The target is the ester cyclase of Nitrolancea hollandica Lb.

Target sequence: MSVEANMAIIQRRYQDLNRHDLDAAMTLLAPNFVFYAPGATEVTDASGWRRFFTMYYRAFPDLRFIEDQAFASGNNVALRWTAHGTQLNEFLSVPPTGKQITTLGIALFHIEGDKIAAEWLEFDQLGLVQQLGVILVRGRLASS

Starting minibinder sequence: MKRRRKRRREFEERILEVLKSQFRRSVKFKKALREIAANSDSDDEESAKDLLDWFERSMRGLAEFLE

Modelled complex:
Amino acid sequence: MSVEANMAIIQRRYQDLNRHDLDAAMTLLAPNFVFYAPGATEVTDASGWRRFFTMYYRAFPDLRFIEDQAFASGNNVALRWTAHGTQLNEFLSVPPTGKQITTLGIALFHIEGDKIAAEWLEFDQLGLVQQLGVILVRGRLASS
Amino acid sequence: MKRRRKRRREFEERILEVLKSQFRRSVKFKKALREIAANSDSDDEESAKDLLDWFERSMRGLAEFLE
């Protein structure tokens, strides 16, 4: 599809995510969708994608994305985003802190037809856990 | 006291493994981003360079932390 059509798919994706409407967001995923989650050694699928966002929405019930900067080449889109949230439940064994976080990330998308066929997601995970008060000593972690 | 210390150690190991895995996977992610950037039109060239630079700085900081 055109660059404009592909960008509209991504805009709709983040509208759905900002409503925390995973059912709506999943209608944009192709039947053969593959997800390269942050730090994952293996690819997963739409159900893994749903589990990923469910975990984050649970920890950060007000999670919201801002699309900062995007560019496309053919059917591939790269997007830099900023996410805001407040940690109100356990996240990666970190007890709820009540802290507000801001984190930056990049999502890469491959579009086939009018659907997202692949997504690669990475973000500043070190910065995120530091904002939650996890004190990191070089090569080791110490919780406070 | 021992149960709390064990839980804390498991917590630290989990976070470290997530960070190590992110660093190991960063090469594939950078390759994918570069491919998109290389095939973008000239209007997007600066944006693509900025994203690549940001990602490389983030991964360098992570690598230094993990050493």
């Amino acid at each position: 599809m055109s660059v404009e059509a592909n960008m509209a798919i991504i805009q709709r994706r983040y509208q759905d995510l900002n409503r925390h409407d995973l059912d709506a967001a999943m209608t944009l995923l192709a039947p053969n969708f593959v997800f390269y989650a942050p730090g994952a050694t293996e690819v997963t699928d739409a159900s893994g994608w749903r589990r990923f966002f469910t975990m984050y929405y649970r920890a950060f019930p007000d999670l919201r994305f801002i699309e900062d900067q995007a560019f496309a080449s053919g059917n591939n889109v790269a997007l830099r985003w900023t996410a805001h949230g407040t940690q109100l439940n356990e996240f990666l064994s970190v007890p709820p802190t009540g802290k507000q976080i801001t984190t930056l990330g990049i999502a890469l998308f491959h579009i086939e037809g009018d659907k997202i066929a692949a997504e690669w997601l990475e973000f500043d995970q070190l910065g995120l856990v530091q904002q939650l008060g996890v004190i990191l000593v070089r090569g080791r972690l110490a919780s406070s | 006291m021992k149960r709390r210390r064990k839980r804390r150690r498991e917590f630290e190991e989990r976070i470290l493994e997530v960070l190590k895995s992110q660093f190991r996977r960063s090469v594939k992610f950078k390759k994918a981003l570069r491919e998109i950037a290389a095939n973008s039109d000239s209007d997007d060239e600066e944006s693509a360079k900025d994203l690549l630079d940001w990602f490389e700085r983030s991964m360098r900081g992570l690598a230094e932390f993990l050493e």

All the structures and binding effects described here are computed, not measured.

## Variant 1: Arg25→Leu

Modelling the binder replacement Arg25→Leu against the target places it below the starting design. Arg25, in the binder's first helix, rests against the target's loop residue Ala40 and hydrogen-bonds to its backbone. A leucine side chain cannot make that bond, which may be why the variant finds no reliable binding position. Arginine stays.

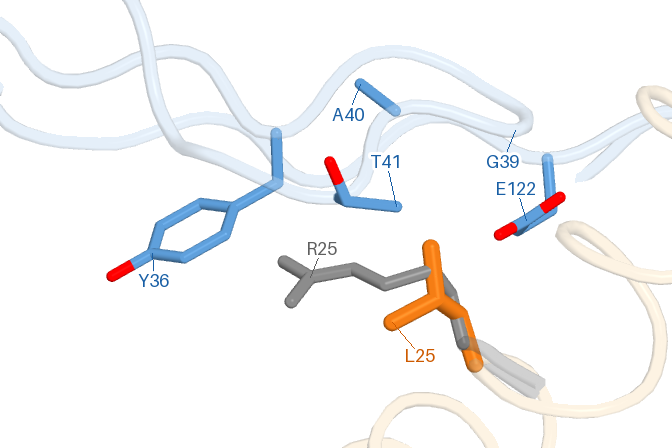
Arg25→Leu, with the old side chain in gray, the new one in orange, and target residues including Gly39, Ala40 and Thr41 in blue. The close-ups each come from a single predicted structure, whose polar contacts are dashed; the text goes by what most predictions agree on, which may be fewer bonds.

## Variant 2: Leu51→Phe

For Leu51→Phe, the predicted change in binding is an increase. From the second helix, leucine lies against the target's strand residues Gln69, Phe71, Arg80 and Ile106. Phenylalanine keeps these neighbours and also reaches Ala78 and Leu79, so its broad ring probably covers this surface more completely. This variant becomes the best design so far.

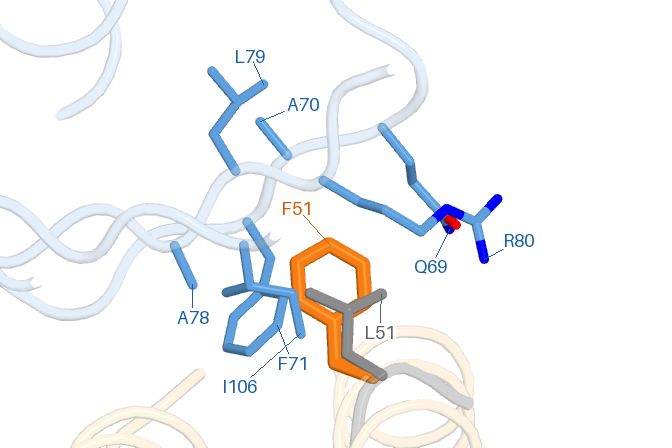
Leu51→Phe beside target residues Gln69, Phe71, Ala78, Leu79, Arg80 and Ile106.

## Variant 3: Phe65→Val

Phe65→Val is, by prediction, a large improvement. Both side chains, near the end of the second helix, meet the target's Leu126 and Leu136. Elsewhere, binder Ile15 trades target Leu136 for Val134, binder Ser40 gains target Phe71, and binder Arg25 loses a hydrogen bond to the target's Thr41 backbone.

These shifts do not readily explain so large a gain, though compact valine may let the helices settle more comfortably. Val65 is carried forward with Phe51.

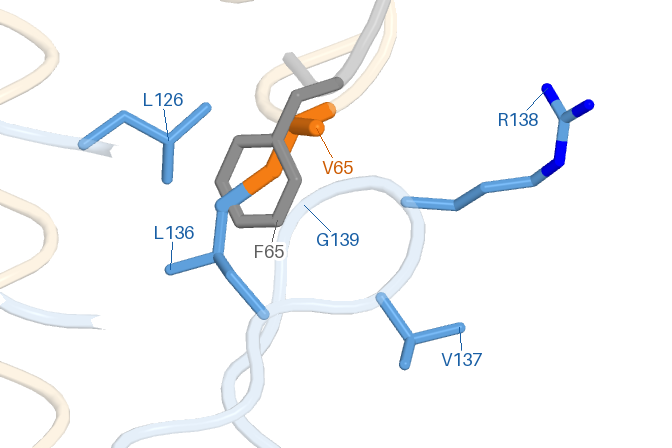
Phe65→Val beside target residues Leu126 and Leu136.

## Variant 4: Ala32→Ser

In silico, Ala32→Ser should lower affinity sharply. Ala32, in the first helix, only grazes the target's Leu108 and Trp120, yet with serine the binder has no dependable placement. A hydroxyl next to these hydrophobic side chains may give up water without finding a new hydrogen-bond partner. Alanine is retained.

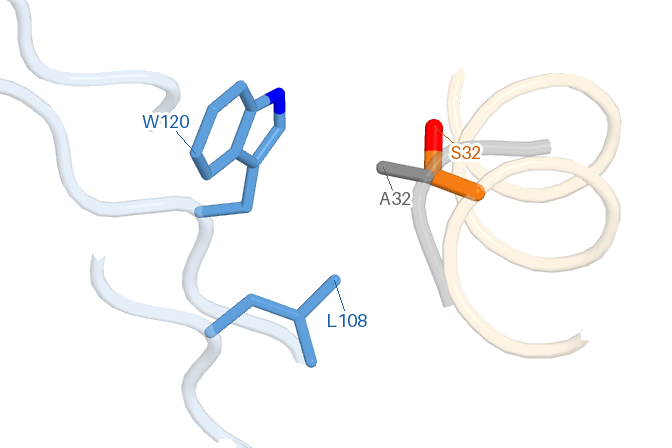
Ala32→Ser beside target residues Leu108 and Trp120.

## Variant 5: Phe29→Leu and Phe55→Val

Modelling Phe29→Leu with Phe55→Val puts the pair below the best design so far. Phe29, in the first helix, spreads across the target's Ile106, Leu108, Trp120, Leu121 and Glu122, whereas leucine misses Ile106 and Leu121. In the second helix, Phe55 leans on target Glu122, while valine merely brushes Ile106.

Among other shifts, binder Arg25 gains a salt bridge to Glu122, but this apparently cannot make up for the lost packing. Neither replacement can be blamed alone, and both are dropped.

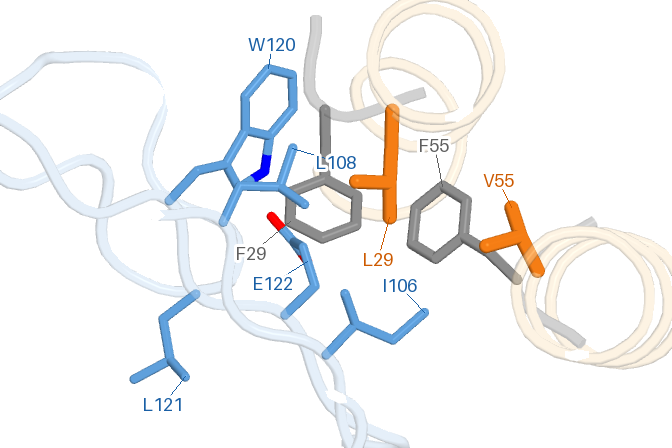
Phe29→Leu and Phe55→Val beside target residues Ile106, Leu108, Trp120, Leu121 and Glu122.

## Variant 6: Phe29→Tyr and Asn39→Gln

For Phe29→Tyr with Asn39→Gln, the computed change in binding is a steep decrease. No trustworthy complex emerges. Tyrosine brings a hydroxyl to the largely hydrophobic patch around target Leu108 and Trp120. Binder Asn39, at the end of the first helix, bonds to target Ser73 through its backbone, which glutamine could in principle also do. That casts suspicion on tyrosine without isolating it, and neither replacement is kept.

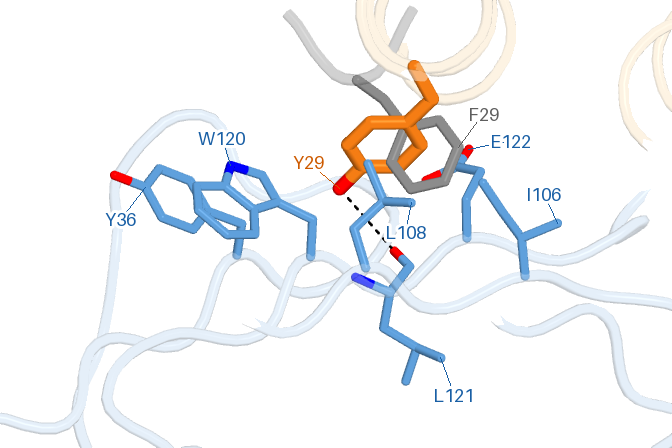
Phe29→Tyr beside target residues Ile106, Leu108, Trp120, Leu121 and Glu122.

## Variant 7: Ala37→Phe

Ala37→Phe is a probable impairment of binding, and a severe one, according to the prediction. The binder's Ala37, late in the first helix, sits against target Phe71. With phenylalanine there, the model cannot place the binder with confidence, suggesting that the space fits a methyl group but not a ring. Alanine stays.

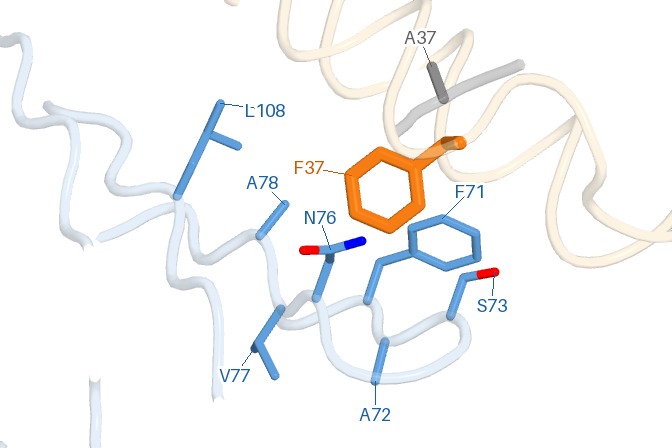
Ala37→Phe near target residues Phe71, Ser73, Asn76 and Ala78.

## Variant 8: Phe11→Leu

In silico, Phe11→Leu should leave affinity about the same. Phe11, in the first helix, contacts the target's loop residues Ser93, Val94 and Val134. Leucine holds the first two and lets go of Val134, so a smaller hydrophobic side chain seems sufficient here. With no clear gain, Phe11 remains.

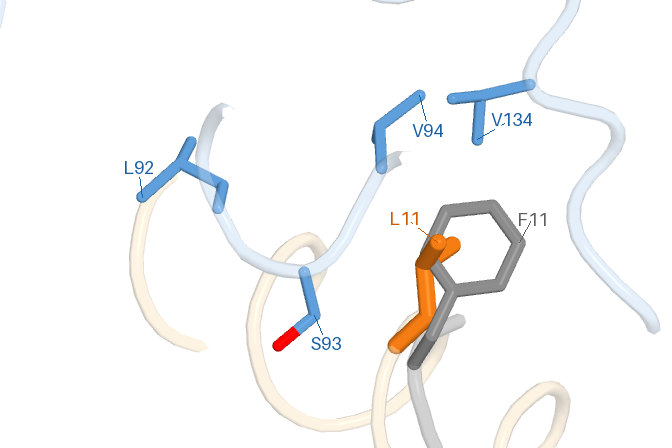
Phe11→Leu beside target residues Ser93, Val94 and Val134.

## Variant 9: Val18→Glu

Modelling places Val18→Glu behind the best design so far. Valine, in the first helix, lightly touches the target's Leu92 and Gln125; glutamate skims Pro38, Gly39 and Gln125 without forming a salt bridge. Despite new contacts elsewhere, binder Arg14 loses its hydrogen bond to target Ser93, and binder Leu62 leaves target Leu126. An unpaired charge at the interface edge may be the cost. Valine is kept.

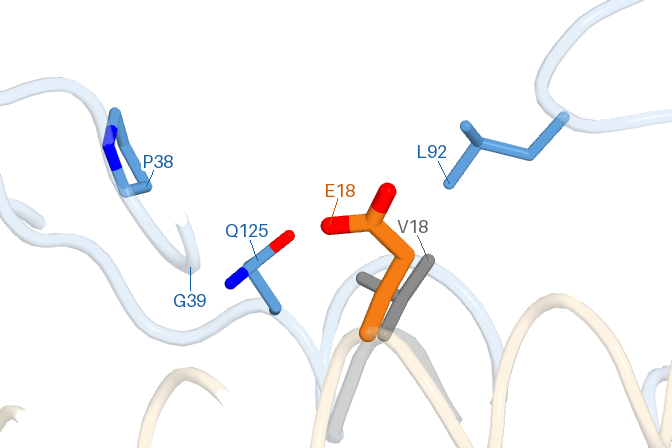
Val18→Glu near target residues Pro38, Gly39, Leu92 and Gln125.

## Variant 10: Phe29→Lys

The predicted effect of Phe29→Lys on binding is a large decrease. The ring that covers target Ile106, Leu108 and Trp120 gives way to a flexible, charged chain, and no convincing binding arrangement remains. Target Glu122 is nearby, but a possible salt bridge seems a poor substitute for hydrophobic packing. This single replacement shows that position 29 matters in its own right, and Phe29 stays.

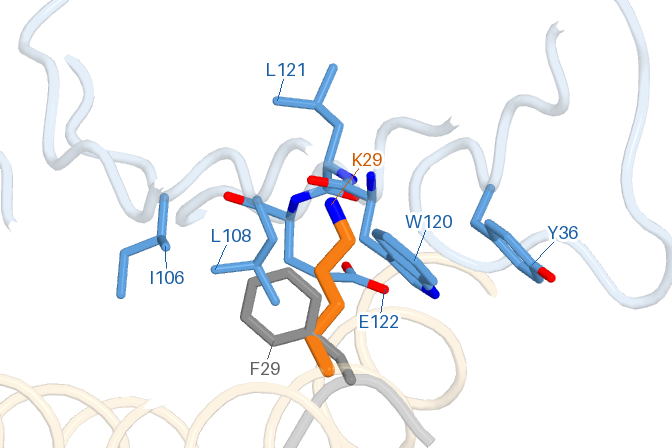
Phe29→Lys, laid onto the earlier design's pose, beside target residues Ile106, Leu108, Trp120 and Glu122.

## Variant 11: Val65→Asn

Val65→Asn comes out as a probable major setback for predicted binding. Valine nestles against the target's Leu126 and Leu136, while the similarly sized but polar asparagine leaves the binder's position uncertain. Taken with the earlier phenylalanine, this suggests that the site favors a side chain that is both compact and nonpolar. Valine is retained.

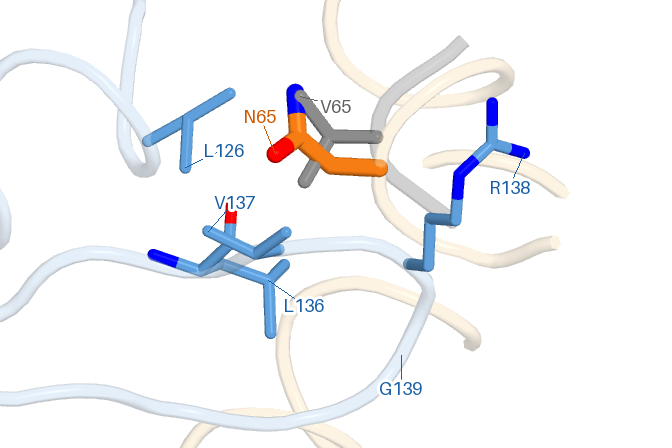
Val65→Asn beside target residues Leu126 and Leu136.

## Variant 12: Phe51→Tyr and Phe55→Ile

In silico, Phe51→Tyr with Phe55→Ile should reduce affinity greatly. Tyrosine keeps most of the phenylalanine's packing and hydrogen-bonds to the backbone of target Gln69 and Arg80. Isoleucine at 55 contacts target Ile106 instead of Glu122. Binder Ile15 loses target Val129, although binder Arg25 and Trp54 gain contacts.

New hydrogen bonds need not pay for burying a polar group, and losing the Phe55 ring may also hurt. The two effects cannot be separated, and both phenylalanines stay.

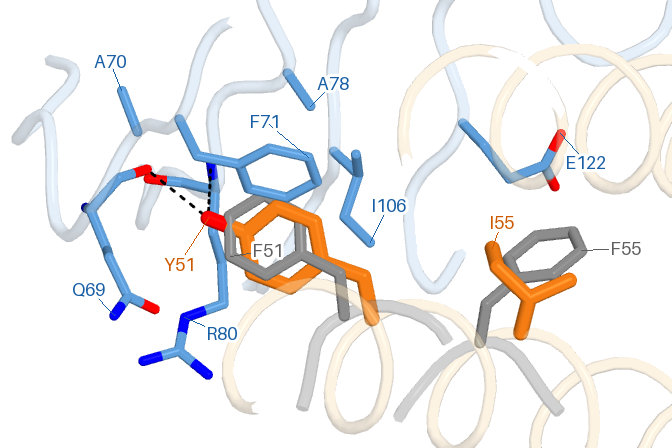
Phe51→Tyr and Phe55→Ile beside target residues Gln69, Phe71, Arg80, Ile106 and Glu122.

## Variant 13: Ile15→Ala and Leu19→Trp

Modelling sets Ile15→Ala with Leu19→Trp far below the best design so far. On neighbouring turns of the first helix, Ile15 meets target Val129 and Val134, and Leu19 meets target Gln125 and Leu126. The variant has no credible docked position. Alanine could leave a hollow and tryptophan could crowd the target's helix; either or both may be responsible. Neither is adopted.

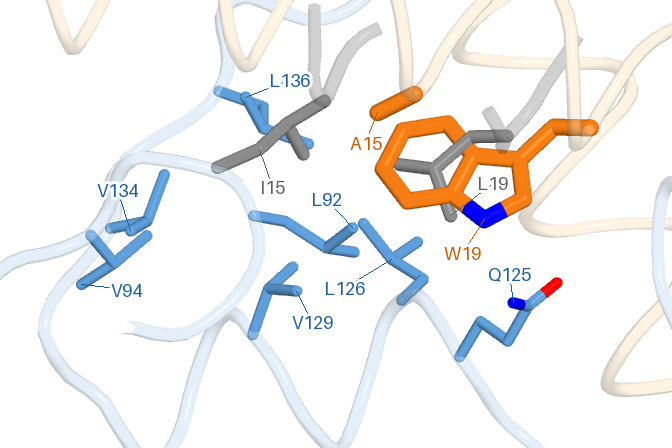
Ile15→Ala and Leu19→Trp beside target residues Gln125, Leu126, Val129 and Val134.

## Variant 14: Glu17→Lys

For Glu17→Lys, the computed change in binding is essentially none. Neither side chain at this first-helix position makes lasting contact with the target, which probably explains why reversing the charge is tolerated. Binder Arg14 and Ile15 pick up target Leu92, and binder Trp54 picks up target Phe123, without evident benefit. Glu17 remains.

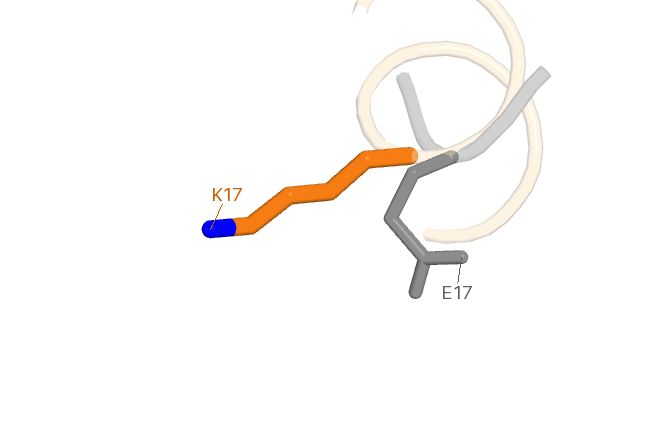
Glu17→Lys, with no target residue close enough to be drawn.

## Variant 15: Leu16→Val and Leu62→Met

Leu16→Val with Leu62→Met is likely, on the prediction, to impair binding badly. In the first helix, Leu16 grazes target Leu136, a contact that valine does not sustain. In the second, Leu62 rests on target Leu126, which methionine hardly reaches. Binder Ile15, Phe29 and Ser40 also lose contacts, while Trp54 gains one.

Together, these conservative replacements seem to loosen packing well beyond their own sites. Both leucines are kept.

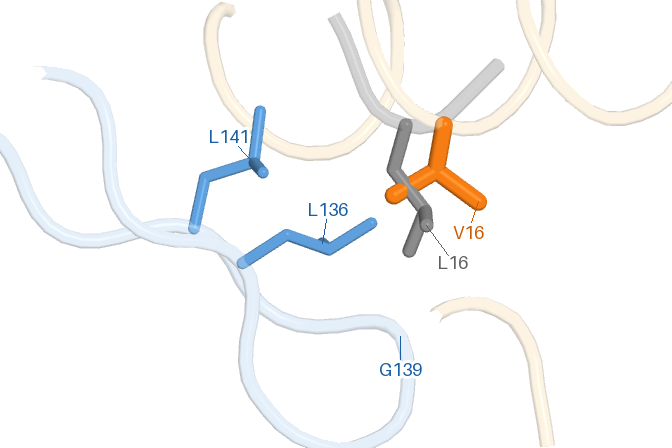
Leu16→Val near target residues Leu136, Gly139 and Leu141.

## Variant 16: Lys28→Arg and Gly61→Arg

In silico, Lys28→Arg with Gly61→Arg should raise affinity. Lys28, in the first helix, has no persistent target contact, whereas arginine lies against target Tyr36, an aromatic partner that suits its flat, charged end. Arg61, like glycine, only brushes target Leu126, but may steady the second helix because arginine favors helices more than glycine does.

Binder Arg14 exchanges its bond to target Ser93 for packing on Leu92, and binder Trp54 gains target Phe123. The credit belongs to the pair, and both replacements join the best design so far.

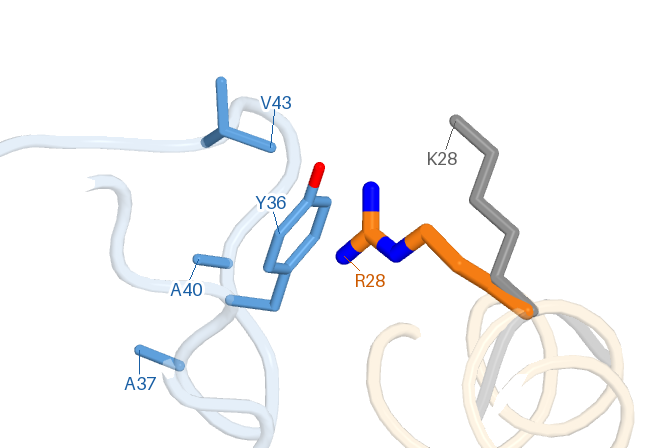
Lys28→Arg near target residues Tyr36, Ala37, Ala40 and Val43.

## Variant 17: Arg25→Trp

Modelling ranks Arg25→Trp beneath the best design so far. Arginine here contacts target Thr41 and hydrogen-bonds to the backbone of Ala40. Tryptophan lies against both but lacks that bond. Binder Arg28 also loses target Tyr36, while binder Trp54 gains target Gly105. As with leucine, hydrophobic bulk appears not to replace arginine's long polar reach, so Arg25 stays.

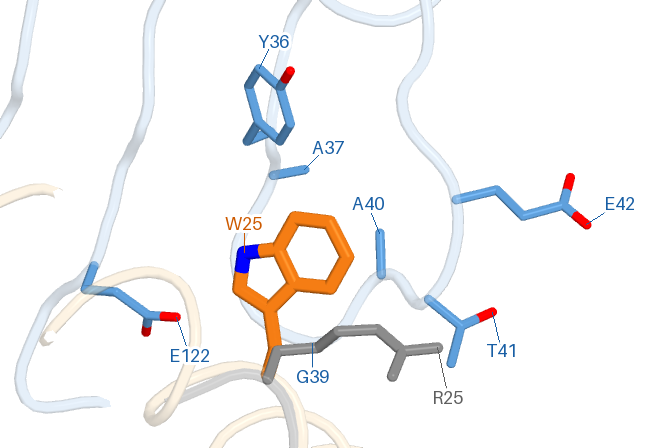
Arg25→Trp near target residues Tyr36, Ala40 and Thr41.

## Variant 18: Ser21→Ala

The predicted change in binding for Ser21→Ala is negligible. Serine, in the first helix, touches target Gly39 and hydrogen-bonds to its backbone, and alanine keeps only the touch. This bond seems to contribute little, perhaps because water serves as an equally good partner. Ser21 is left in place.

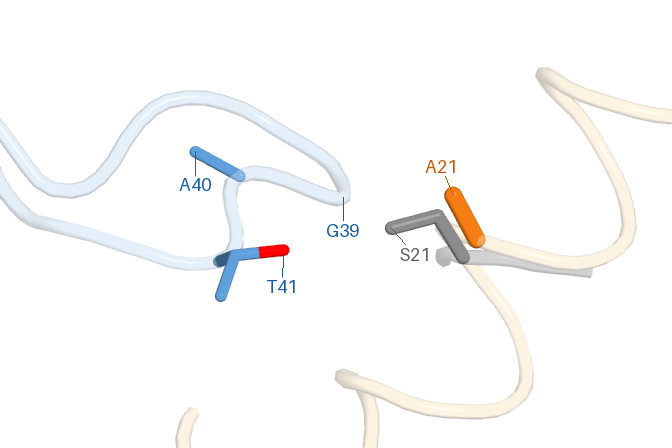
Ser21→Ala beside target residues Gly39, Ala40 and Thr41.

## Variant 19: Glu67→Ala

Glu67→Ala probably makes no difference to predicted binding. At the binder's C-terminus, glutamate skims target Arg140 and alanine skims Arg138, while binder Arg14 regains its bond to target Ser93. Without a steady salt bridge, the glutamate presumably has little to lose. The replacement is not adopted.

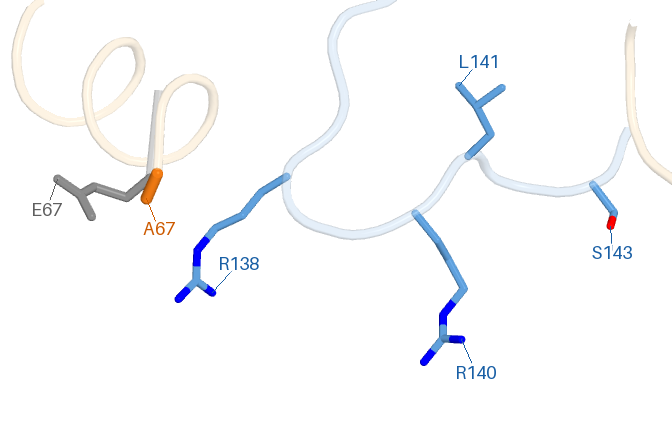
Glu67→Ala near target residues Arg138 and Arg140.

## What this target wants from a binder

The best design overall is variant 16, which carries Lys28→Arg, Leu51→Phe, Gly61→Arg and Phe65→Val. It has a confidently modelled interface and is predicted to bind far better than the starting design.

Final sequence: MKRRRKRRREFEERILEVLKSQFRRSVRFKKALREIAANSDSDDEESAKDFLDWFERSMRRLAEVLE

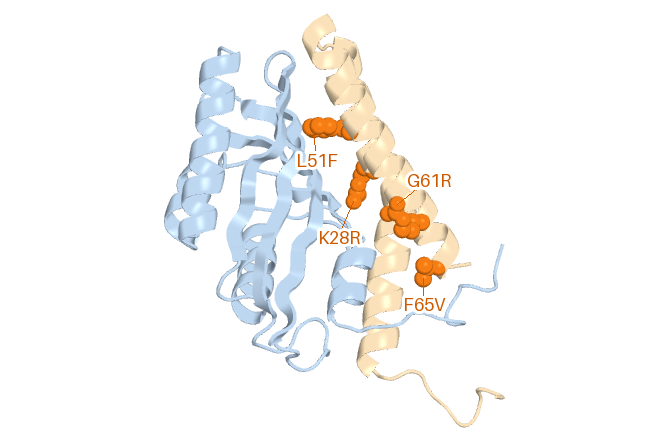
The final complex, with the target in pale blue, the binder in pale orange, and side chains that differ from the start as orange spheres.

On the target's strands, the predictions favor phenylalanine at binder position 29, over Ile106, Leu108 and Trp120, and at 51, over Phe71, Ala78 and Ile106. Binder Phe55 also looks worth keeping, though it is only replaced in pairs. Positions 32 and 37 appear to need a small nonpolar side chain such as alanine.

Around the target's Leu126, Val129, Val134 and Leu136, they favor aliphatic side chains, most clearly valine at binder position 65. Binder Ile15, Leu16, Leu19 and Leu62 fit this pattern, with evidence only from paired replacements.

Among polar residues, they favor binder Arg25 for its bond to the target's Ala40 backbone, and Arg28 and Arg61 as a pair. Binder Gln22 hydrogen-bonds to target Glu122, Phe123 and Gln125, but its contribution is untested. Positions 11, 17, 21 and 67 tolerate the replacements tried.

The predictions argue against charge at binder positions 18 and 29, polar groups at 32 and 65, bulky rings at 37 and 65, and trading the arginine at 25 for a hydrophobic side chain.